# Interface mutations in a minibinder against a DUF1934 protein

The target is a DUF1934 domain-containing protein from an Oscillospiraceae bacterium.

Target sequence: MSKKEAVISIKGTQFVDEQSDATELSVVGTLKKTDKGFVIEYDDYESVTGGKTVIALGDGALLMTRYGDITTEMYFKEGERSNSEYSTPYGNMTVGIYTVQLAYAEGENAVTVLLEYNIDFNSGFAARNILEISVNIKN

Starting binder sequence: NRDPEVEKILKGVKNEELKEKLRKYSFDEVIIILEKLLEEGLGLSKLERRIFRKEMKKFAKSIKN

Co-folded model of the target and the binder:
């Protein structure tokens, strides 16, 4: 199962209090089919970090890893809370994620993902997020 | 020359290259750099960064008390 070059579109909507914001990314990366799902990889050269992002989806869960000066992992499974800890000058900060919805569909040359989650910092609620990911294999 | 307060923070940093780079900076500079790197590594939007910084300030104040 080899990696295929793909166009990856990620649309994000963030809700904070009564405000909302929208983000959009469209990049060329790769899609790889695995035994139980798929792996999406891309480089984000437009961000200051310039880092690699790997999205692994399978067994009803999604793991997003961003590689850079600091590597972060965000784990999503519908109906579950996951925590990760990061060292700060003030001690360990906990980033909490509660996954409201994770749904995906596989086509022969495409994958679509809908992810809705809440993020908090030290249990202080920060935002509700909706991510729409579209991956289309290039031919 | 190793600042013990900087070394305490760096124990939580897994990237050895980053640790070495950060040893060149003052404690105050390391604070700023690590907060920015976390915001970027977590992919926080502009709105989320505003809340993140508020929560970090609360965290800092709770330690002083």
């Amino acid at each position: 199962m080899s990696k295929k070059e793909a166009v990856i579109s990620i649309k994000g909507t963030q809700f904070v209090d009564e405000q909302s914001d929208a983000t959009e990314l469209s990049v060329v990366g790769t899609l790889k089919k695995t035994d139980k799902g798929f792996v999406i990889e891309y480089d984000d050269y437009e961000s200051v970090t310039g880092g690699k992002t790997v999205i692994a989806l399978g067994d009803g869960a999604l793991l997003m890893t961003r590689y850079g000066d600091i590597t972060t992992e965000m784990y999503f499974k519908e109906g579950e809370r996951s925590n990760s800890e990061y060292s700060t000058p003030y001690g360990n900060m906990t980033v909490g994620i509660y996954t409201v919805q994770l749904a995906y569909a596989e086509g022969e040359n495409a994958v679509t993902v809908l992810l809705e989650y809440n993020i908090d910092f030290n249990s202080g609620f920060a935002a509700r997020n909706i991510l729409e990911i579209s991956v289309n294999i290039k031919n | 020359n190793r600042d013990p307060e900087v070394e305490k923070i760096l124990k939580g940093v897994k990237n050895e290259e980053l640790k070495e780079k950060l040893r060149k900076y003052s404690f105050d500079e390391v604070i700023i750099i690590l907060e920015k790197l976390l915001e970027e590594g977590l992919g926080l939007s502009k709105l989320e960064r505003r809340i993140f910084r508020k929560e970090m300030k609360k965290f800092a104040k709770s330690i002083k008390n």

All structures and binding effects described here are computational predictions that only experiment could confirm.

## Helices 3 and 4 against the target strands

Design 1 introduces Gly41Ala + Met56Ile + Phe59Ile into the starting binder. In helix 3, Gly41 makes a backbone hydrogen bond to target Thr72; in helix 4, Met56 meets target Thr88, Tyr90 and Met93, and Phe59 covers target Tyr90 through Met93. The variant is predicted to enhance affinity and becomes the parent, the base for further mutations. Ala41 keeps the bond and adds target Ile70, Ile56 keeps the same partners, and Ile59 retains only Tyr90. Better nonpolar packing may explain the gain, though no mutation is isolated.

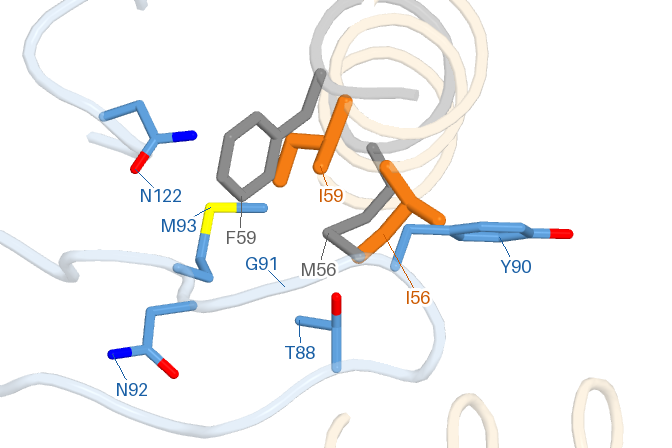
Phe59Ile + Met56Ile near target Thr88, Tyr90 and Met93, with old side chains gray, new ones orange and target residues blue. Here and below, any dashes link polar atoms that lie close in one sampled model; the description keeps to bonds found in a majority of the models.

Design 2 carries Glu40Tyr + Leu42Ser + Leu47Glu. Glu40 only grazes the target, whereas Leu42 nestles among target Thr72, Met74, Tyr86 and Val95, and Leu47, in helix 4, lies across target Val16, Gln19, Ser20 and Asp21. Placed in the parent, the mutations shift predicted binding sharply for the worse. No reliable complex emerges, plausibly because both leucines give way to polar residues, with Glu47 also bringing like charge toward target Asp21.

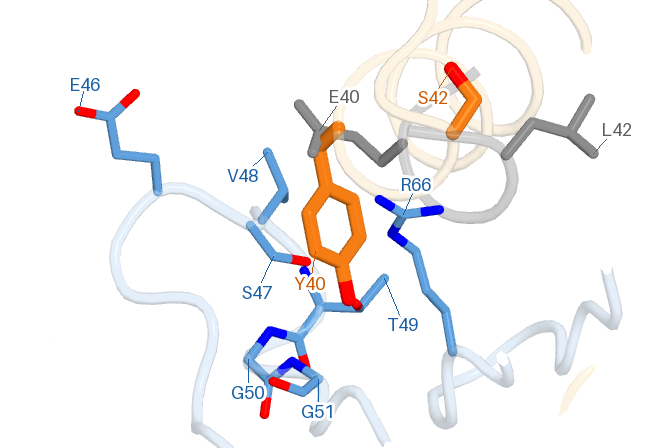
Glu40Tyr + Leu42Ser, overlaid on the parent's pose, near target Ser47, Val48 and Arg66.

Design 3, Ala41Ile + Leu47Glu + Phe52Leu, alters the alanine beside target Ile70, the leucine over target Val16, and a helix 4 ring touching target Met93 and Phe121. The computed result is a large loss in affinity. The binder cannot be placed with confidence; crowding at position 41 and charge at position 47 are both possible causes.

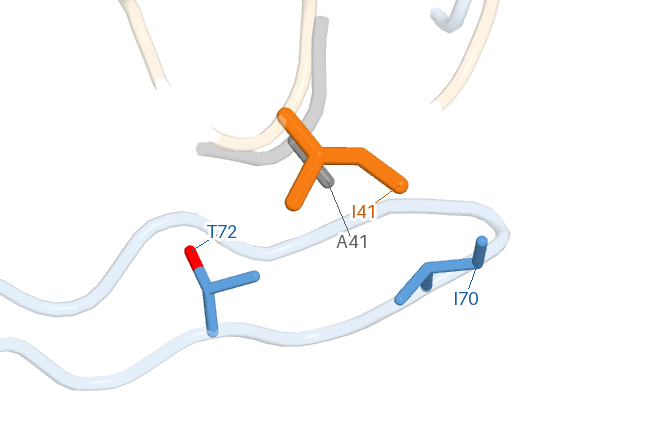
Ala41Ile, overlaid on the parent's pose, beside target Ile70 and Thr72.

Design 4 is Leu47Lys + Ile51Glu + Ile59Phe. Leu47 and Ile51 share target Val16, Ile51 also reaches target Phe121, and Ile59 touches target Tyr90. The prediction classes the variant as strongly affinity-lowering. Its binding mode is unresolved, but two charged side chains would probably cover Val16 poorly.

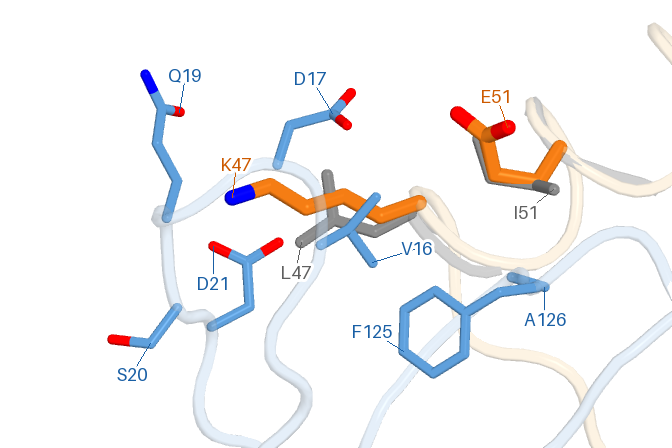
Leu47Lys + Ile51Glu near target Val16, Gln19 and Asp21.

Design 5, Glu35Val + Glu55Leu, replaces a helix 3 glutamate against target Pro89 and a helix 4 glutamate against target Met93 and Phe121. The pair shifts modelled binding unfavorably. Both new residues keep those partners, and Leu55 adds target Asn122. Binder Glu40 now approaches target Asp44, a possible repulsion, but the mutated sites offer no clear explanation.

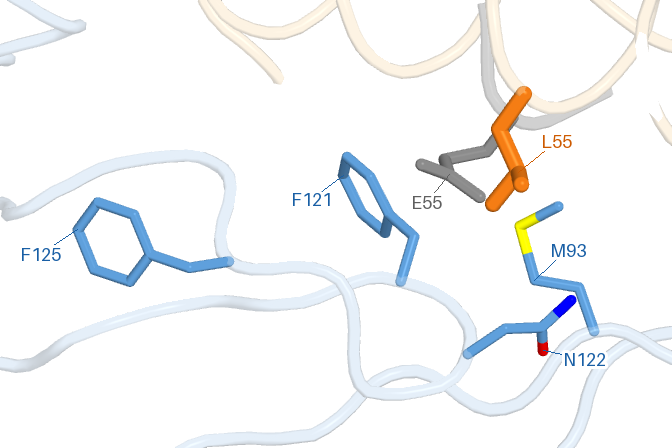
Glu55Leu beside target Met93, Phe121 and Asn122.

Design 6, Leu47Gln + Glu55Phe, changes the leucine spanning target Val16 and Gln19 to Asp21, along with the glutamate beside target Phe121. Predicted affinity falls steeply. No dependable arrangement is found, suggesting that an added ring at position 55 cannot offset a polar residue at 47, or is itself disruptive.

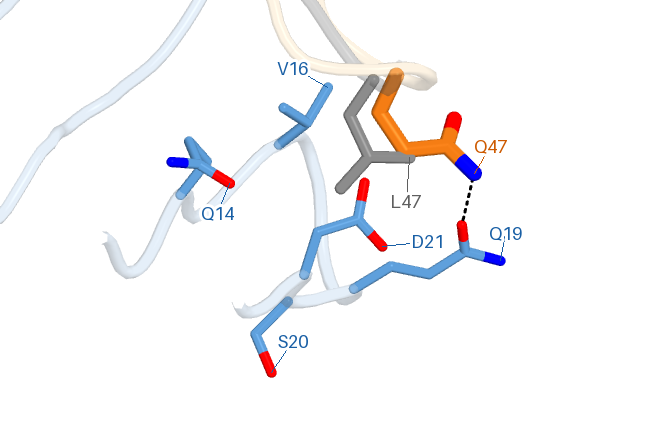
Leu47Gln near target Gln14, Val16 and Gln19.

Design 7, Leu42Ser + Ile51Glu, replaces the binder's contacts with target Tyr86 and Val95 at one site and target Val16 and Phe121 at the other. The variant is predicted to be much weaker. Its pose is uncertain; serine is probably too small to fill the leucine's place, and a carboxylate is costly to bury.

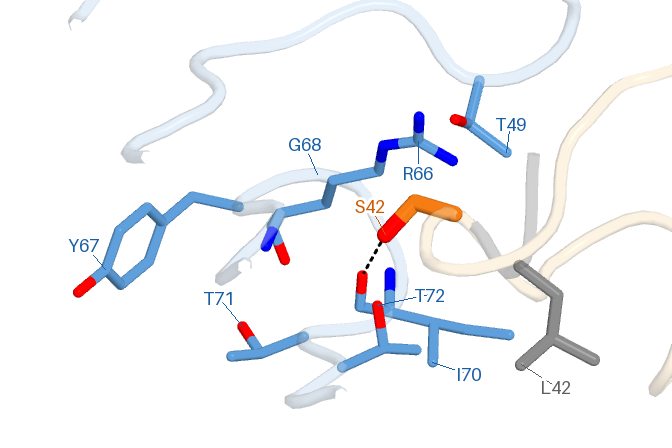
Leu42Ser near target Arg66, Ile70 and Thr72.

Design 8 is Leu42Tyr + Glu48Thr + Arg50Asn. Leu42 sits against target Tyr86, while in helix 4 Glu48 touches target Ala127 and hydrogen-bonds to target Asn129, and Arg50 bonds to target Gln19. In the parent, these mutations greatly weaken computed binding. No trustworthy complex results. Tyrosine may overfill the leucine's site, and the shorter polar residues may fall short of their partners.

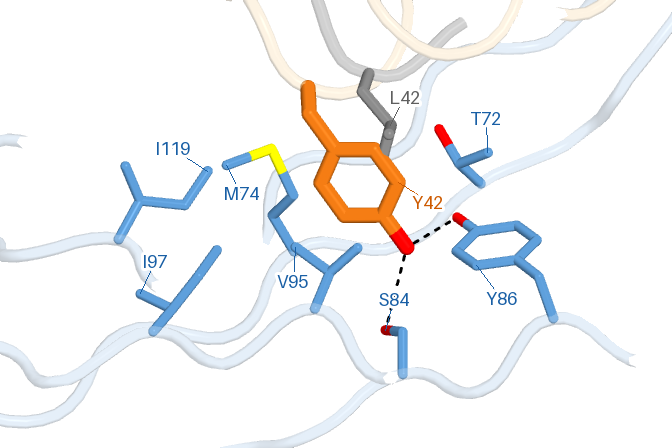
Leu42Tyr among target Thr72, Met74, Tyr86 and Val95.

## The binder's periphery and the loop at target Asp69

Design 9, Phe27Ala + Arg49Lys, changes residues in helices 3 and 4 that have no persistent contact with the target. The calculation gives a gain in affinity, and this design becomes the parent. Neither new residue engages the target steadily, so the contacts do not explain the gain.

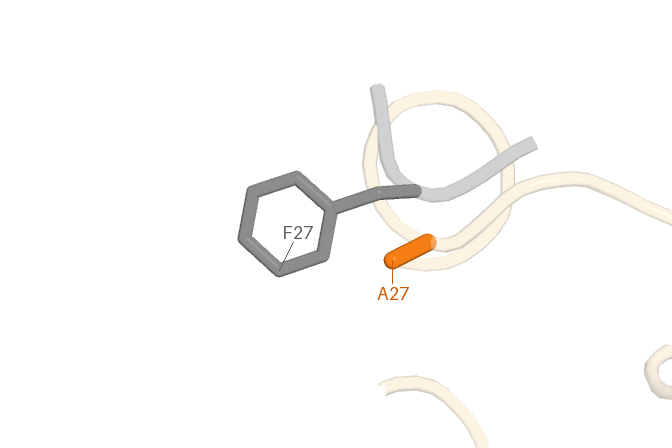
Phe27Ala, with no target residue near enough to be drawn.

Design 10, Leu37Tyr + Leu47Asn, replaces a helix 3 leucine touching target Ile70 and the leucine over target Val16 and Gln19 to Asp21. The variant is predicted to lower affinity greatly. Tyr37 adds target Val48, Thr49 and Asp69, but Asn47 keeps only Val16. Broader contact with the loops apparently fails to compensate for lost coverage of the strands.

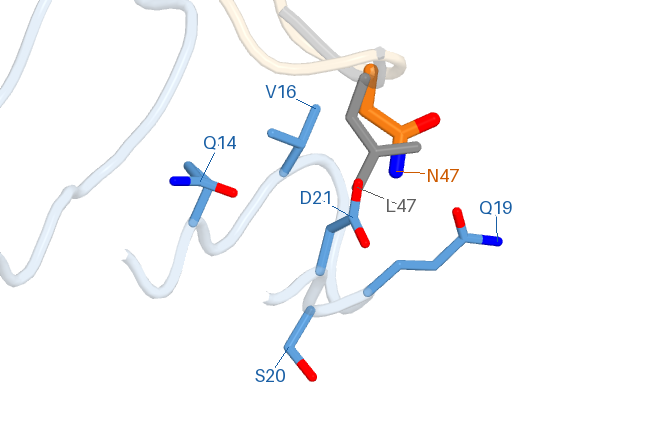
Leu47Asn near target Val16, Gln19, Ser20 and Asp21.

Design 11, Leu37Tyr + Glu48Pro, again alters the neighbor of target Ile70, now with the glutamate bonded to target Asn129. Modelled binding shifts far in the unfavorable direction. The complex is poorly defined; proline cannot reproduce glutamate's side-chain hydrogen bonding and may distort helix 4.

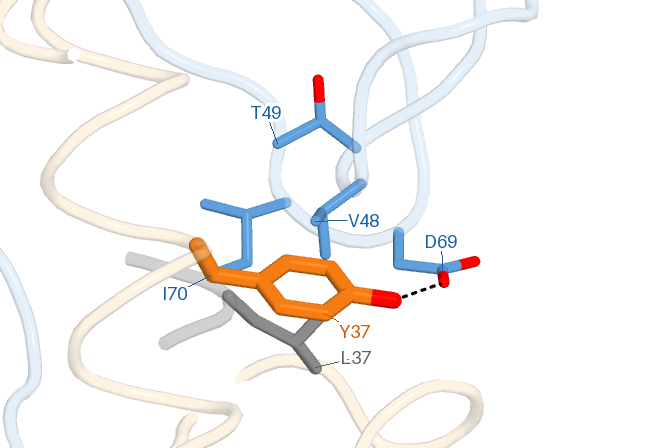
Leu37Tyr near target Val48, Thr49, Asp69 and Ile70.

Design 12 is Ala41Ile + Glu55Asn. Ala41 lies against target Ile70 and bonds to target Thr72, while Glu55 rests on target Met93 and Phe121. A large loss in affinity is predicted. No convincing pose is obtained, as in design 3, consistent with a branched residue being too bulky where the backbone approaches the target, although Asn55 may contribute.

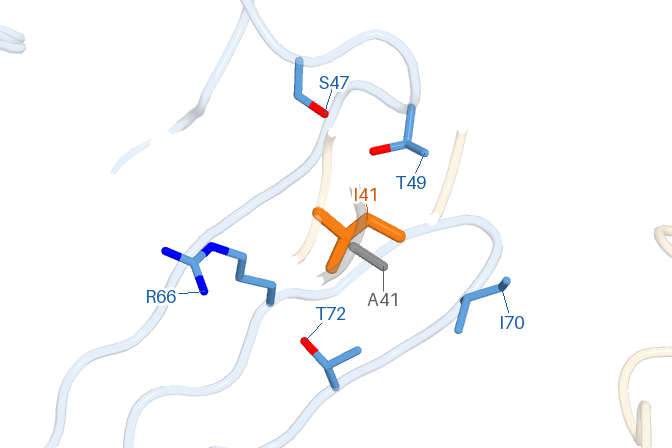
Ala41Ile, overlaid on the parent's pose, near target Arg66, Ile70 and Thr72.

## The flanks around target Tyr90 and Gln14

Design 13 carries Leu37Lys + Ser45Thr + Ile59Phe. Leu37 meets target Ile70, the loop residue Ser45 meets target Gln14, and Ile59 meets target Tyr90 and Met93. The variant is computed to be affinity-lowering. Lys37 gains a salt bridge to target Asp69 and Thr45 keeps Gln14, but Phe59 trades Met93 for target Gly91 and Asn92, possibly poorer partners for a hydrophobic side chain.

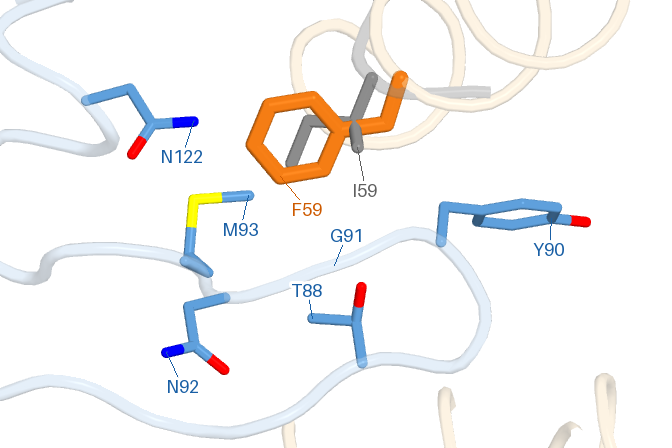
Ile59Phe beside target Tyr90, Gly91, Asn92 and Met93.

Design 14, Glu55Tyr + Ala60Met, enlarges the residue against target Met93 and Phe121 and the alanine facing target Tyr90. Placed in the parent, the pair sharply weakens predicted binding. Met60 keeps Tyr90, while Tyr55 exchanges Met93 for target Gly124. Binder Ile56 also loses Met93 and binder Leu42 loses target Met74, suggesting that added bulk unsettles the surrounding fit.

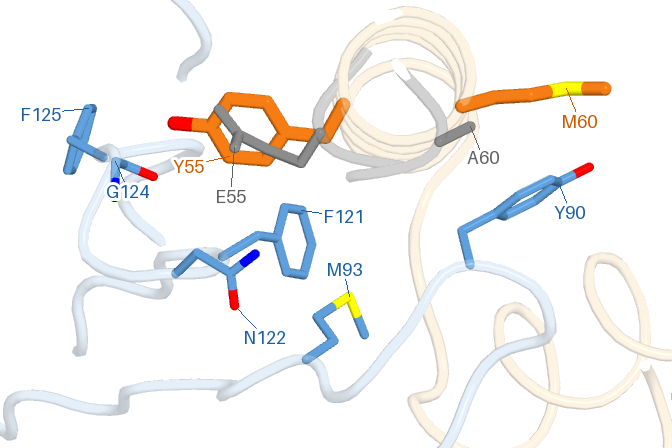
Glu55Tyr + Ala60Met near target Tyr90, Met93, Phe121 and Gly124.

Design 15, Leu18Tyr + Ile59Phe, changes a helix 2 leucine touching target Asp69 and the isoleucine on target Tyr90 and Met93. The result is a large loss in computed affinity. Tyr18 merely brushes target Ile70, Phe59 holds only Tyr90, and binder Asn15 loses its hydrogen bond to the Asp69 backbone. The rings may loosen the binder's hold on both target loops.

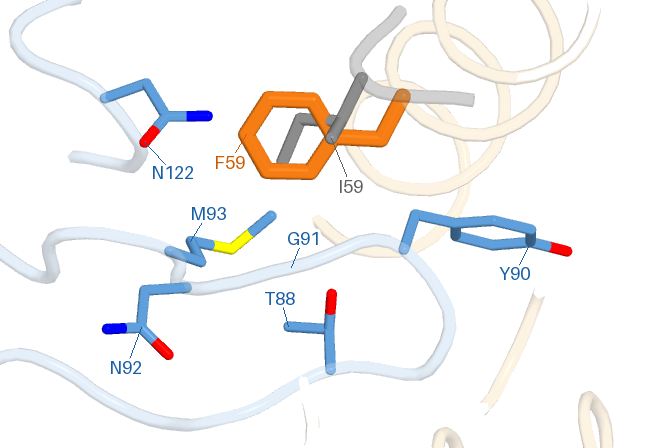
Ile59Phe near target Thr88, Tyr90 and Met93.

Design 16, Leu37His + Ser45Gln, replaces the partners of target Ile70 and Gln14, respectively. The variant is predicted to be strongly affinity-lowering. His37 hydrogen-bonds to target Asp69 and Gln45 to target Thr23, and new backbone bonds reach Gln14. However, position 37 loses Ile70 and binder Leu42 loses target Met74. Polar bonds, which must compete with water, may not repay the lost packing.

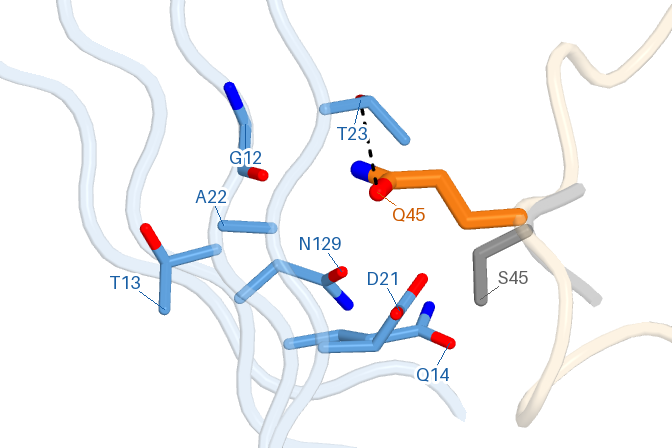
Ser45Gln near target Gln14, Asp21 and Thr23.

Design 17, Leu42Ser + Leu47Glu + Ala60Val, alters the leucines on target Tyr86 and Val16 and the alanine beside target Tyr90. Expected binding becomes far weaker than the parent's. The binder finds no well-defined position, echoing design 2 and pointing to the two shared leucine mutations as the likely cause.

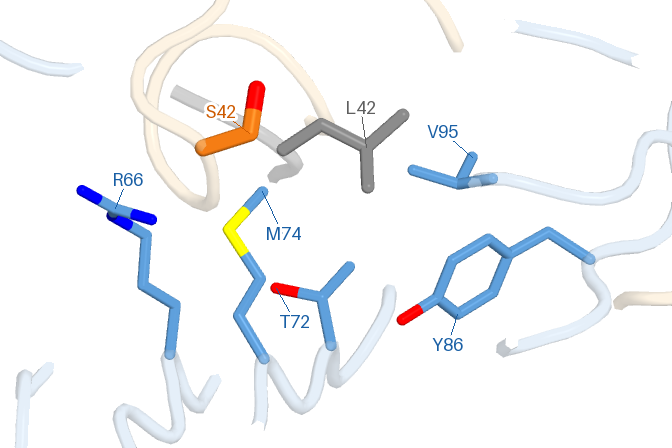
Leu42Ser, overlaid on the parent's pose, among target Thr72, Met74, Tyr86 and Val95.

Design 18 is Phe52Leu + Ile63Leu, at helix 4 positions that touch target Met93 and Phe121, and target Tyr90, respectively. Predicted affinity is essentially unchanged, and the parent is retained. Both leucines keep their predecessors' partners, with gains and losses elsewhere. Position 52 thus appears not to need a ring, which makes Phe52Leu a less likely cause of the loss in design 3.

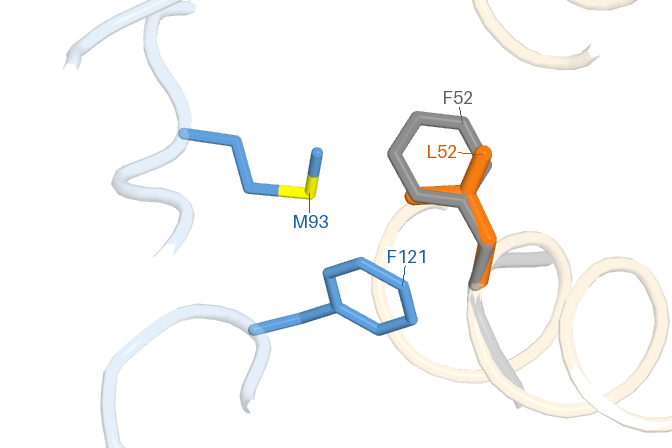
Phe52Leu beside target Met93 and Phe121.

Design 19, Val13Tyr + Glu17Lys, changes a loop residue and a helix 2 residue, neither in lasting contact with the target. The variant is predicted to enhance affinity, and both mutations are kept. Tyr13 lies against target Ser87 and Thr88 and hydrogen-bonds to the Thr88 backbone, while Lys17 finds no steady partner. The new patch may outweigh contacts lost elsewhere with target Val16, Met74 and Met93, although the two mutations are not tested separately.

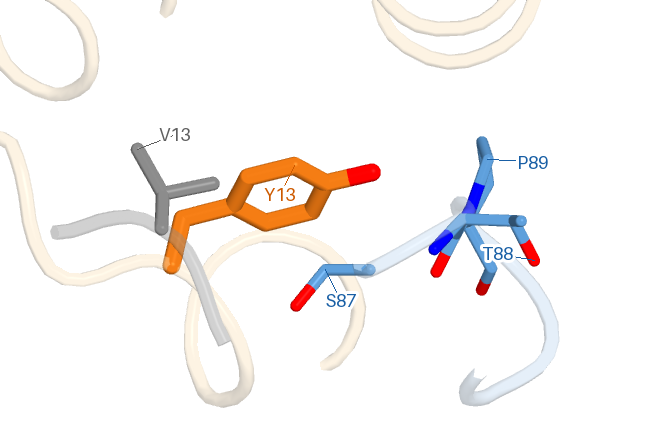
Val13Tyr beside target Ser87, Thr88 and Pro89.

## The interface as a whole

Design 19 is the best overall, with a confidently modelled interface and far better predicted binding than the start. It carries Val13Tyr + Glu17Lys + Phe27Ala + Gly41Ala + Arg49Lys + Met56Ile + Phe59Ile.

Final binder sequence: NRDPEVEKILKGYKNEKLKEKLRKYSADEVIIILEKLLEEALGLSKLEKRIFRKEIKKIAKSIKN

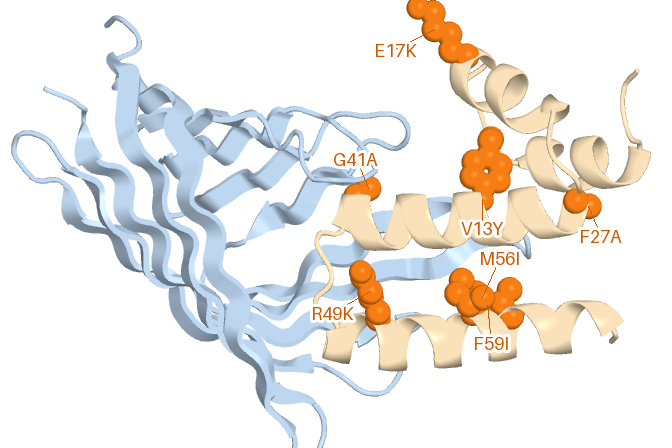
The final complex, with the target pale blue, the binder pale orange and side chains that differ from the start as orange spheres.

Because mutations always come in groups, preferences at single positions remain inferences. The predictions favor medium-sized hydrophobic residues on the target's strands: binder Leu42 against target Thr72, Tyr86 and Val95, binder Leu47 across target Val16 and Gln19 to Asp21, and binder Ile51 with phenylalanine or leucine at 52 around target Phe121. Target Ile70 is suited by binder Leu37 and a small Ala41, and target Tyr90 by binder Ile56, Ile59 and Ala60. Around this core, the favored design keeps hydrogen bonds from binder Asn15, Glu48 and Arg50 to target Asp69, Asn129 and Gln19, respectively, and adds binder Tyr13 against target Thr88.

The predictions disfavor designs with polar or charged replacements at binder positions 37, 42, 47 and 51, added bulk at 18, 41, 59 or 60, proline at 48, or any of the tested replacements for Glu55. They favor extending the interface at its edge over trading its nonpolar contacts for new hydrogen bonds or salt bridges.